A binder for this site has to cover a largely greasy surface that has charges along its edges. Burying leucine, isoleucine and phenylalanine side chains is generally favorable, but covering an aspartate or a lysine strips away its water, a cost that needs a polar partner to repay it. The target is a nucleotidyltransferase family protein from Cyanophyceae, possibly a single domain of it, and the binder is a nanobody. All the structures and binding effects described here are inferred by computation, and none has been observed in an experiment.

The target sequence is: MNRQEILHKITTHQSQLEALGIKSLELFGSVAKNNTHINSDIDLLAEFSQPISLFQFIRIKLYLQDILGHPVDLGTREALKENLRQPILQELIRVF

The starting nanobody is: QVQLAESGGGLVQPGGSLRLSCSASGGINSNMIMGWYRQAPGKQRELVASIIMSKFGVTNYADSVKGRFTISRDNVEKRVYLEMNNLKPEDTAVYYCNAPDLVTQYWGQGTQVTVSS

Computed backbone of the complex, before any changes:
């Protein structure tokens, strides 16, 4: 699945993702650079409208995996390791 | 079946630091949550910190420990750590490692942390 297909599928489900608590969603990593391998995970960063439980976070991760049909690594800006934060933030592609 | 073992507890003066470790054996996967609870004498067991065992390690903390405690994990060694800084007498408790799943919660035997002058 290429970058544009991923963006389209996520955008099609935007209303449901917002209803689950997502304020914004950004793509990064190999898919954002359009440099994917068959086994590459889809790397996403989420911002939430309100604090959520870790169980709800996993529920959202699994929902994204279901709609994309591919493994998803879901994170937050706070969960990024400090030495990797700036490079990743410079490559983000806003999905919504 | 998951088995949990805590270590790193002890006696420390106010303002001091400790690092707790929890090792896990059995089926740990990237969708599991692991964490630390504590129980002081006569009190209910309360959440301290939890972390998703995924690549990014998304965390949650009790308000009373934010800024002082840091939870982290090592998915290769199947370990979770709690770095406790600026310890206060109120932090005195038995600290338990926890790994809930949909059917069962797994608990360690606990490690005592005592903060006293």
């Amino acid at each position: 699945m290429n970058r544009q297909e991923i963006l389209h599928k996520i955008t099609t489900h935007q209303s449901q993702l917002e209803a689950l608590g997502i304020k914004s969603l950004e793509l990064f990593g190999s898919v954002a650079k359009n440099n994917t391998h068959i086994n590459s995970d889809i790397d996403l960063l989420a911002e939430f409208s309100q604090p959520i439980s870790l169980f709800q976070f996993i529920r959202i991760k699994l929902y994204l995996q279901d709609i994309l049909g591919h493994p998803v690594d879901l994170g937050t800006r706070e969960a990024l390791k400090e030495n990797l934060r700036q490079p990743i933030l410079q490559e983000l592609i806003r999905v919504f | 079946q998951v088995q949990l073992a805590e270590s790193g507890g002890g006696l420390v003066q106010p303002g001091g630091s400790l690092r707790l470790s929890c090792s896990a054996s059995g089926g740990i996967n990237s969708n599991m949550i692991m964490g630390w609870y504590r129980q002081a004498p006569g009190k209910q067991r309360e959440l301290v910190a939890s972390i998703i065992m995924s690549k990014f390690g998304v965390t949650n903390y009790a308000d009373s420990v934010k800024g002082r405690f840091t939870i982290s994990r090592d998915n290769v060694e199947k370990r979770v750590y709690l770095e406790m800084n600026n310890l206060k007498p109120e932090d005195t408790a038995v600290y338990y490692c926890n790994a809930p799943d949909l059917v069962t919660q797994y608990w360690g035997q606990g490690t005592q942390v005592t903060v006293s002058s």

Residues are numbered sequentially along each chain, with no antibody numbering scheme. On the target, a helix presents Leu54, Phe55, Phe57, Ile58 and Lys61. Nearby strands carry Asp43, Asp73, Leu74 and Gly75, and loops add Phe28 and Leu80.

In the starting model, the binder meets the helix with Asn31 and Ile33 from CDR1, Ile52 and Val58 from CDR2, Asn60 from the framework and Pro100 from CDR3. Its Lys55 and Phe56, also in CDR2, reach over to the strands. Each variant is compared with its parent, the best design up to that point, and substitutions are always made in the binder.

The first variant has serine in place of Asn31 and is expected to be a weaker binder than the starting design. The asparagine hydrogen-bonds to the target's Lys61, whereas the serine variant cannot be placed on the target with confidence. Serine is polar too, but it is shorter and may not reach the lysine. Asn31 stays.

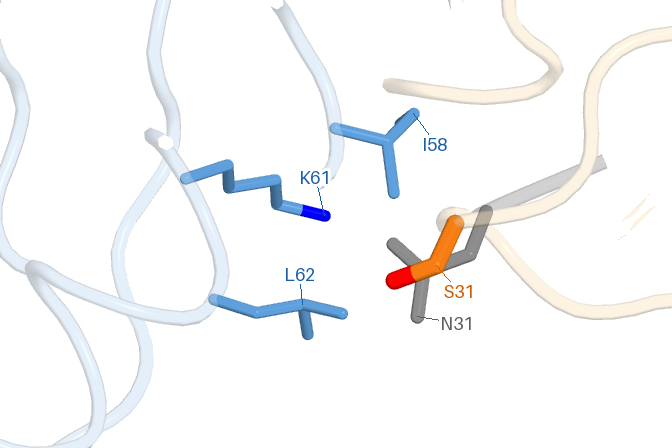
Serine in place of Asn31 near the target's Ile58, Lys61 and Leu62, with the old side chain in gray, the new one in orange and target residues in blue. The close-ups each come from a single predicted structure, whose polar contacts are dashed; the text follows the consensus of the predictions, so the two can differ.

With tyrosine in place of Phe56 and asparagine in place of Pro100, the nanobody is expected to be a much stronger binder. Tyr56 keeps the ring's packing against the target's Phe28, Asp73, Leu74, Gly75 and Leu80, and adds a hydrogen bond to Asp43, a natural partner for its hydroxyl. Asn100 rests against the target's Phe55 as the proline did. Elsewhere, the binder's Leu102 now meets the target's Phe55 and Ile58, perhaps because CDR3 is freer without proline, and the binder's Val58 reaches Leu54. The credit cannot be divided between the substitutions, and both pass into the new parent.

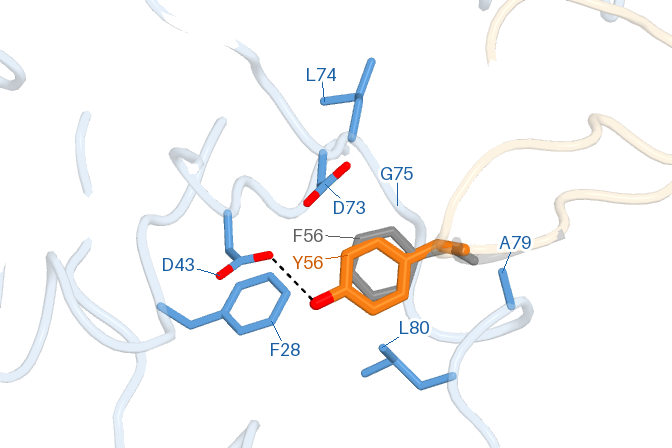
Tyrosine in place of Phe56 among the target's Phe28, Asp43, Asp73, Leu74, Gly75 and Leu80.

Valine in place of Tyr56 gives what is expected to be a far weaker binder. No reliable pose emerges. A short, branched side chain can neither spread across the surface that the ring covers nor hydrogen-bond to the target's Asp43, which suggests that hydrophobicity alone is insufficient here.

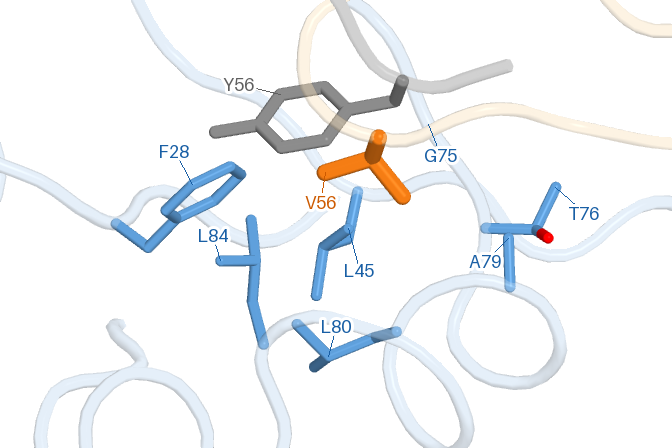
Valine in place of Tyr56 near the target's Phe28, Gly75, Ala79 and Leu80.

The next variant combines glycine in place of Tyr56 with tyrosine in place of Val58, and is expected to bind much more weakly. Glycine removes the side chain that lies on the strands, while tyrosine brings bulk to the spot where valine fits against the target's Leu54 and Phe57. Moving the ring along CDR2 does not appear to replace it, although the uncertain pose leaves each substitution's share unknown.

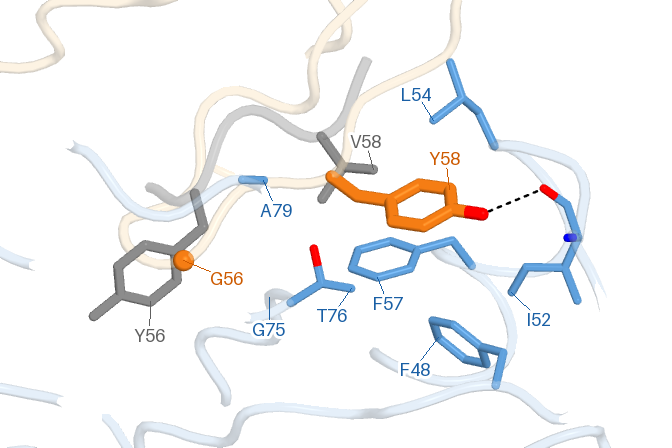
Glycine in place of Tyr56 and tyrosine in place of Val58, with the target's Leu54, Phe57, Gly75 and Ala79.

Glutamine in place of Asn31, together with phenylalanine in place of Ser54, is expected to make a considerably weaker binder. In the parent, Asn31 bonds to the target's Lys61 and Ser54 just grazes the same lysine. Enlarging both could crowd it, but the model offers no dependable arrangement in which to check this. The parent is kept.

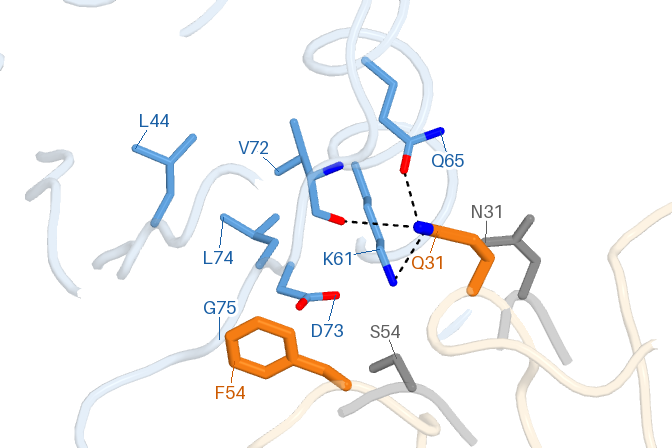
Glutamine in place of Asn31 and phenylalanine in place of Ser54, near the target's Lys61, Gln65, Asp73 and Leu74.

A variant with alanine in place of Ser50 and valine in place of Ile52 is expected to be a stronger binder. Like the serine, Ala50 only brushes the target's Leu54, and Val52 retains the isoleucine's packing on Leu54, Phe57 and Ile58. The binder's Asn31 gains contact with the target's Leu62, while Tyr56 loses contact with Leu74. Trimming these side chains may let the nanobody settle differently on the helix, though the contacts do not clearly explain the gain. Both substitutions are carried forward.

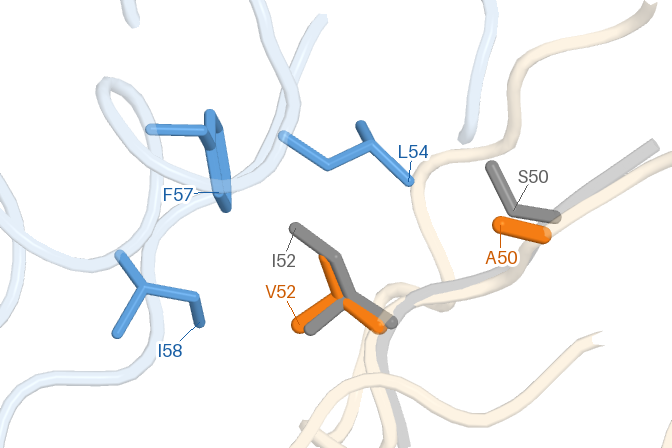
Valine in place of Ile52 and alanine in place of Ser50, facing the target's Leu54, Phe57 and Ile58.

With leucine in place of Lys55, weaker binding is expected. The lysine forms a salt bridge with the target's Asp43 and lies against Asp73. Leucine preserves the contact with Asp73 but cannot make the salt bridge, so the likely cost is a nonpolar group sitting beside carboxylates whose charge it cannot offset. Lys55 remains.

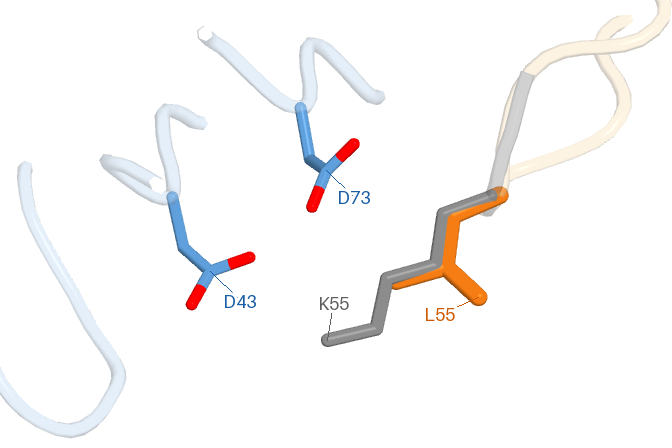
Leucine in place of Lys55 beside the target's Asp43 and Asp73.

Phenylalanine in place of Val52 and serine in place of Tyr56 yield a design expected to be a much weaker binder. Its position on the target is unresolved. A ring may be too large where valine nestles against the helix, and serine keeps a hydroxyl but lacks the ring that carries it toward the target's Asp43. Either could account for the loss.

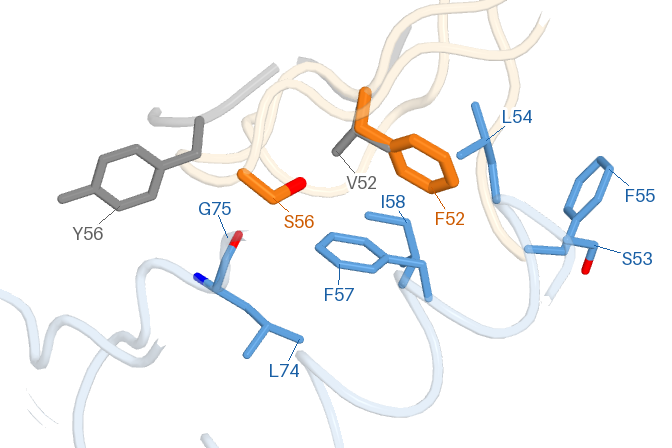
Serine in place of Tyr56 and phenylalanine in place of Val52, laid onto the parent's pose near the target's Leu54, Phe57, Ile58 and Gly75.

The variant with arginine in place of Asn31 is expected to be a weaker binder. Arginine still lies against the target's Leu62, but the hydrogen bond to Lys61 disappears. Asparagine's amide oxygen can accept a hydrogen bond from lysine, whereas arginine offers donors and a like charge. Taken with the serine result, this suggests that the position needs an acceptor of suitable reach.

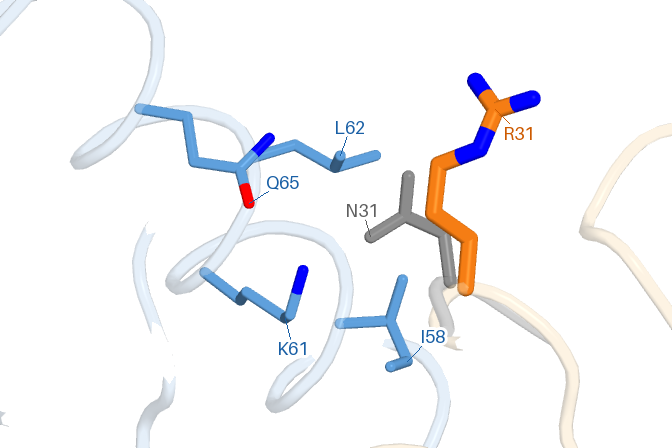
Arginine in place of Asn31 with the target's Ile58, Lys61, Leu62 and Gln65.

Lysine in place of Tyr56 is expected to weaken binding greatly. A positive charge might seem a good match for the target's Asp43 and Asp73, yet no convincing pose is found. A flexible chain probably cannot stand in for the flat ring against the target's Phe28, Gly75 and Leu80.

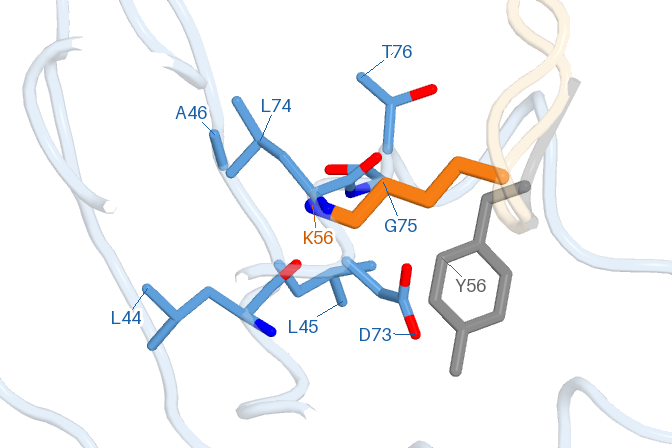
Lysine in place of Tyr56, laid onto the parent's pose beside the target's Asp73, Leu74, Gly75 and Thr76.

Putting tyrosine in place of Ala50 and serine in place of Lys55 is expected to produce a far weaker binder. Serine gives up the charge that pairs with the target's Asp43, and tyrosine may not fit where alanine skims Leu54. The leucine variant already points to a cost for losing the lysine, but without a trustworthy pose any added harm from Tyr50 is conjecture.

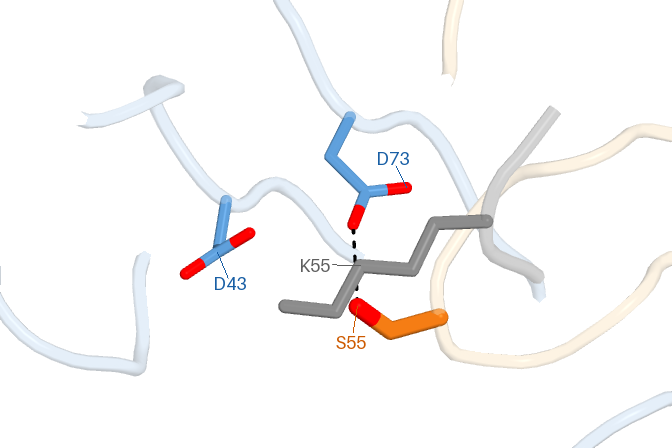
Serine in place of Lys55 near the target's Asp43 and Asp73.

When glutamate in place of Asn31 accompanies arginine in place of Tyr56, a much weaker binder is expected. On paper each charge has a partner on the target, Lys61 for the glutamate and the aspartates for the arginine, but the complex cannot be modelled with confidence. Losing the tyrosine could be explanation enough, so this says little about glutamate alone.

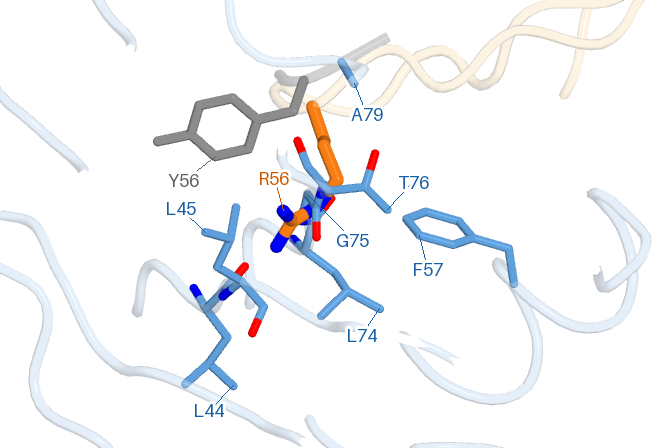
Arginine in place of Tyr56, laid onto the parent's pose near the target's Phe57, Leu74, Gly75 and Ala79.

Next come isoleucine in place of Ser30 and tyrosine in place of Leu102, and this variant is expected to be a weaker binder. Ser30 lightly touches the target's Ile58 and Lys61, while Ile30 makes no lasting contact. Tyr102 stays on the target's Phe55 but trades Ile58 for Arg59. The binder's Lys55 gains a salt bridge to Asp73, and its Asn31 slips off Leu62. The lost packing along the helix may outweigh the new ion pair, though neither substitution can be singled out.

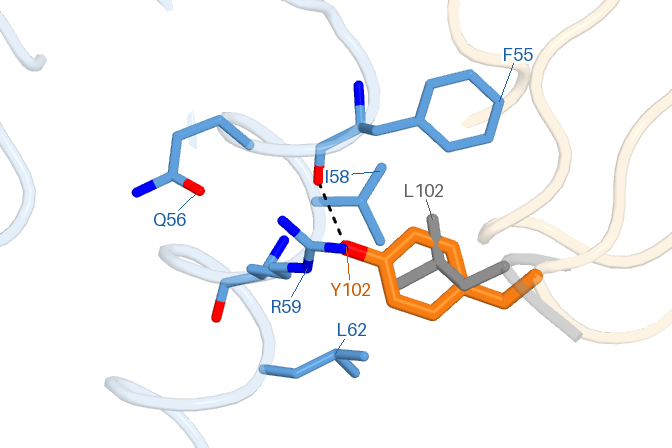
Tyrosine in place of Leu102 beside the target's Phe55, Ile58, Arg59 and Leu62.

The design carrying arginine in place of Ser30 and valine in place of Tyr56 is expected to be a far weaker binder. Arg30 forms salt bridges with the target's Asp41 and Asp73. Val56 makes a backbone hydrogen bond to Asp73 and packs against Gly75 and Ala79, but the tyrosine's contacts with Phe28, Leu80 and Asp43 are gone. Valine was costly here on its own, and the new salt bridges apparently do not compensate.

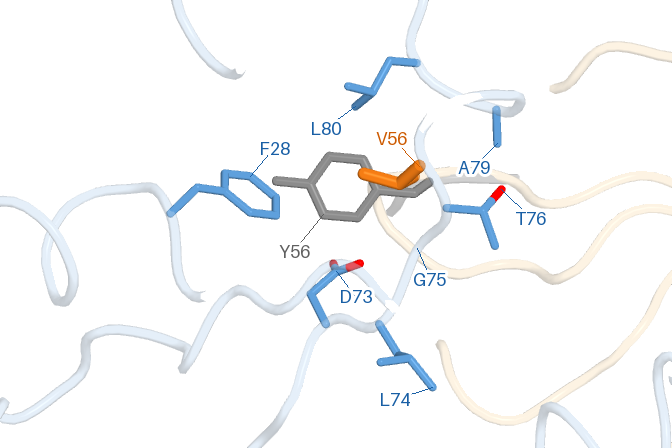
Valine in place of Tyr56 with the target's Phe28, Asp73, Gly75, Ala79 and Leu80.

Threonine in place of Val58 makes for a much weaker expected binder. The two are nearly the same shape, and threonine still sits against the target's Phe57. However, a hydroxyl now replaces a methyl group next to a nonpolar surface, a plausible penalty. In this model the binder's Lys55 and Tyr56 also lose their salt bridge and hydrogen bond to the target's Asp43. The valine is retained.

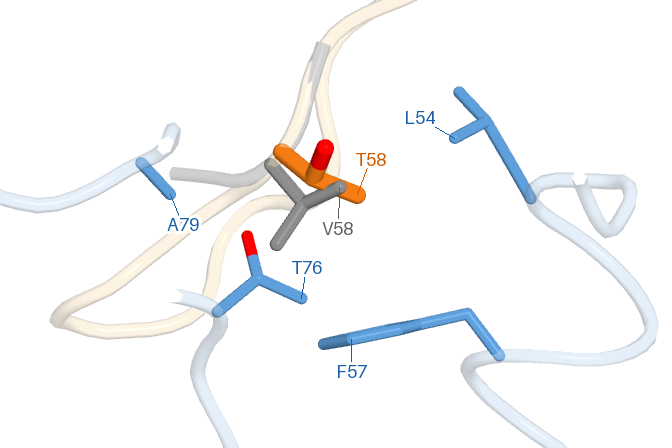
Threonine in place of Val58 near the target's Leu54, Phe57, Thr76 and Ala79.

With glycine in place of Ser30 and aspartate in place of Lys55, binding is expected to be far weaker. The variant has no well-defined pose. Ser30 makes only light contact in the parent, so the likelier cause is the charge reversal, which exchanges a salt bridge for probable repulsion from the target's Asp43 and Asp73. A contribution from the glycine cannot be excluded.

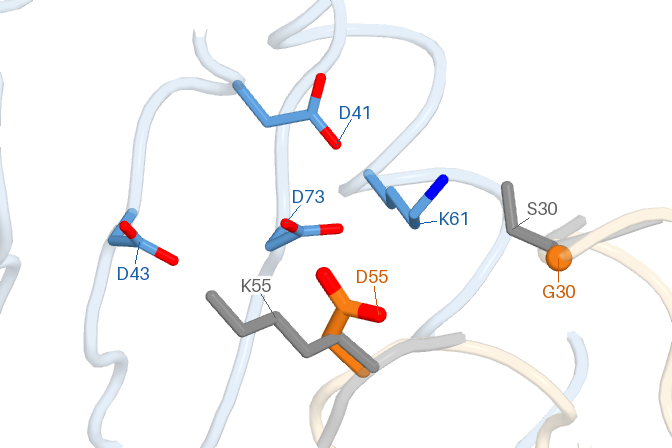
Aspartate in place of Lys55 and glycine in place of Ser30, laid onto the parent's pose with the target's Asp41, Asp43, Lys61 and Asp73.

Glycine in place of Ser54 gives a variant that is expected to be a stronger binder. The serine only skims the target's Lys61 and Leu74, and glycine makes no persistent contact at all. The gain appears elsewhere, as a backbone hydrogen bond from the binder's Ser30 to Lys61. Removing the side chain may give that lysine room, or let CDR2 turn more easily. This variant becomes the parent.

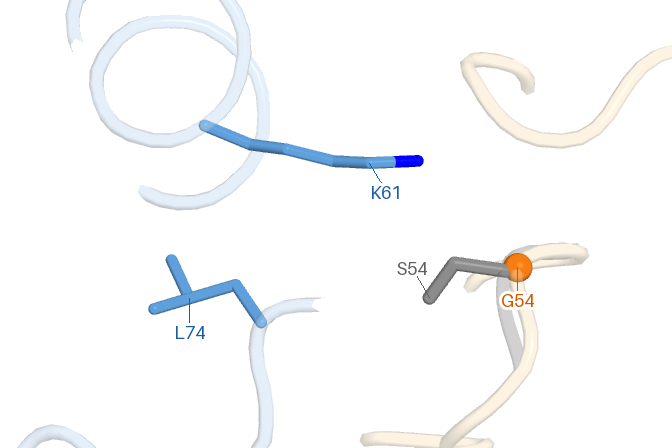
Glycine in place of Ser54 near the target's Lys61 and Leu74.

With arginine in place of Val103, the nanobody is expected to bind about as well as its parent. Neither side chain at this CDR3 position stays in contact with the target, which probably explains why so large a chemical change matters so little. The parent keeps its valine.

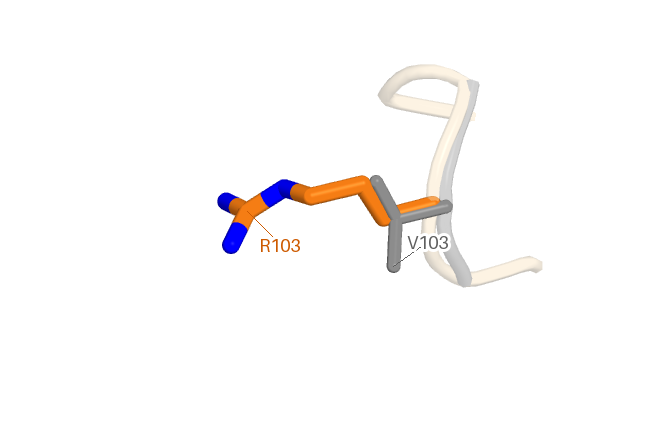
Arginine in place of Val103, with no target residue close enough to be drawn.

Threonine in place of Val58, now in the parent that carries Gly54, is expected to be a weaker binder than that parent. It packs against the target's Leu54 as well as Phe57, and this time the bonds to Asp43 are not lost. That may be why the penalty is smaller than before, while the explanation that fits both cases is a hydroxyl poorly suited to its greasy neighbors.

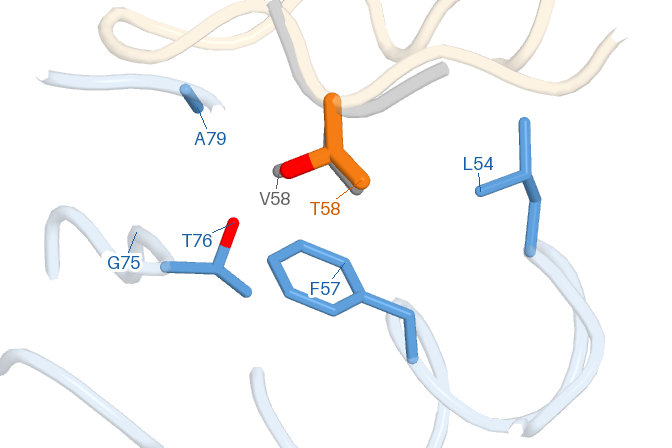
Threonine in place of Val58 with the target's Leu54, Phe57, Gly75 and Ala79.

The best design overall is therefore the parent with Gly54, which also carries Ala50, Val52, Tyr56 and Asn100. It is expected to be a much stronger binder than the starting nanobody, although its modelled interface is only moderately confident.

Its sequence is: QVQLAESGGGLVQPGGSLRLSCSASGGINSNMIMGWYRQAPGKQRELVAAIVMGKYGVTNYADSVKGRFTISRDNVEKRVYLEMNNLKPEDTAVYYCNANDLVTQYWGQGTQVTVSS

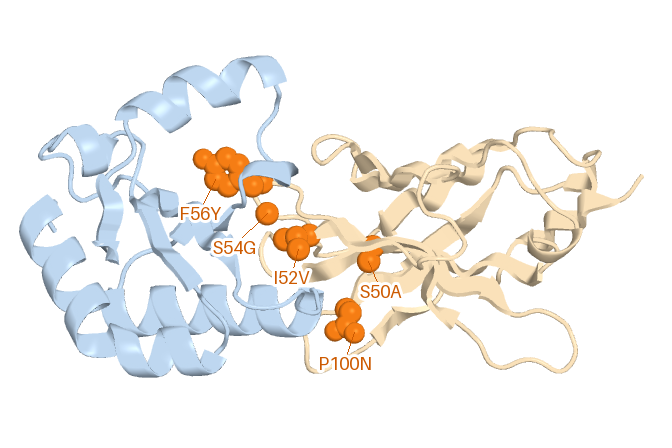
The whole final complex, with the target in pale blue, the binder in pale orange and the side chains that differ from the start as orange spheres.

On the strand side of this site, the predictions favor an aromatic ring next to a positive charge. The binder's Tyr56 covers the target's Phe28, Asp73, Leu74, Gly75 and Leu80 and hydrogen-bonds to Asp43, which also pairs with the binder's Lys55. Every variant with a non-aromatic residue at binder position 56 is expected to be far weaker, and every one lacking Lys55 falls behind its parent.

Along the helix, the predictions favor modestly sized nonpolar side chains. The binder's Ile33, Val52, Val58 and Leu102 between them cover the target's Leu54, Phe55, Phe57 and Ile58, supported by Asn60 and Asn100, although Ile33 and Asn60 are never varied. At the target's Lys61, the preferred arrangement is hydrogen bonding from the binder's Asn31 and the backbone of Ser30, with glycine nearby at position 54.

The predictions argue against threonine at binder position 58, serine or arginine at 31, and a neutral or acidic residue at 55. Rings at 50, 52, 54, 58 and 102 are also suspect, though each appears only alongside another substitution. Above all, they favor preserving the tyrosine's packing and its neighboring salt bridge over adding charges that merely look complementary.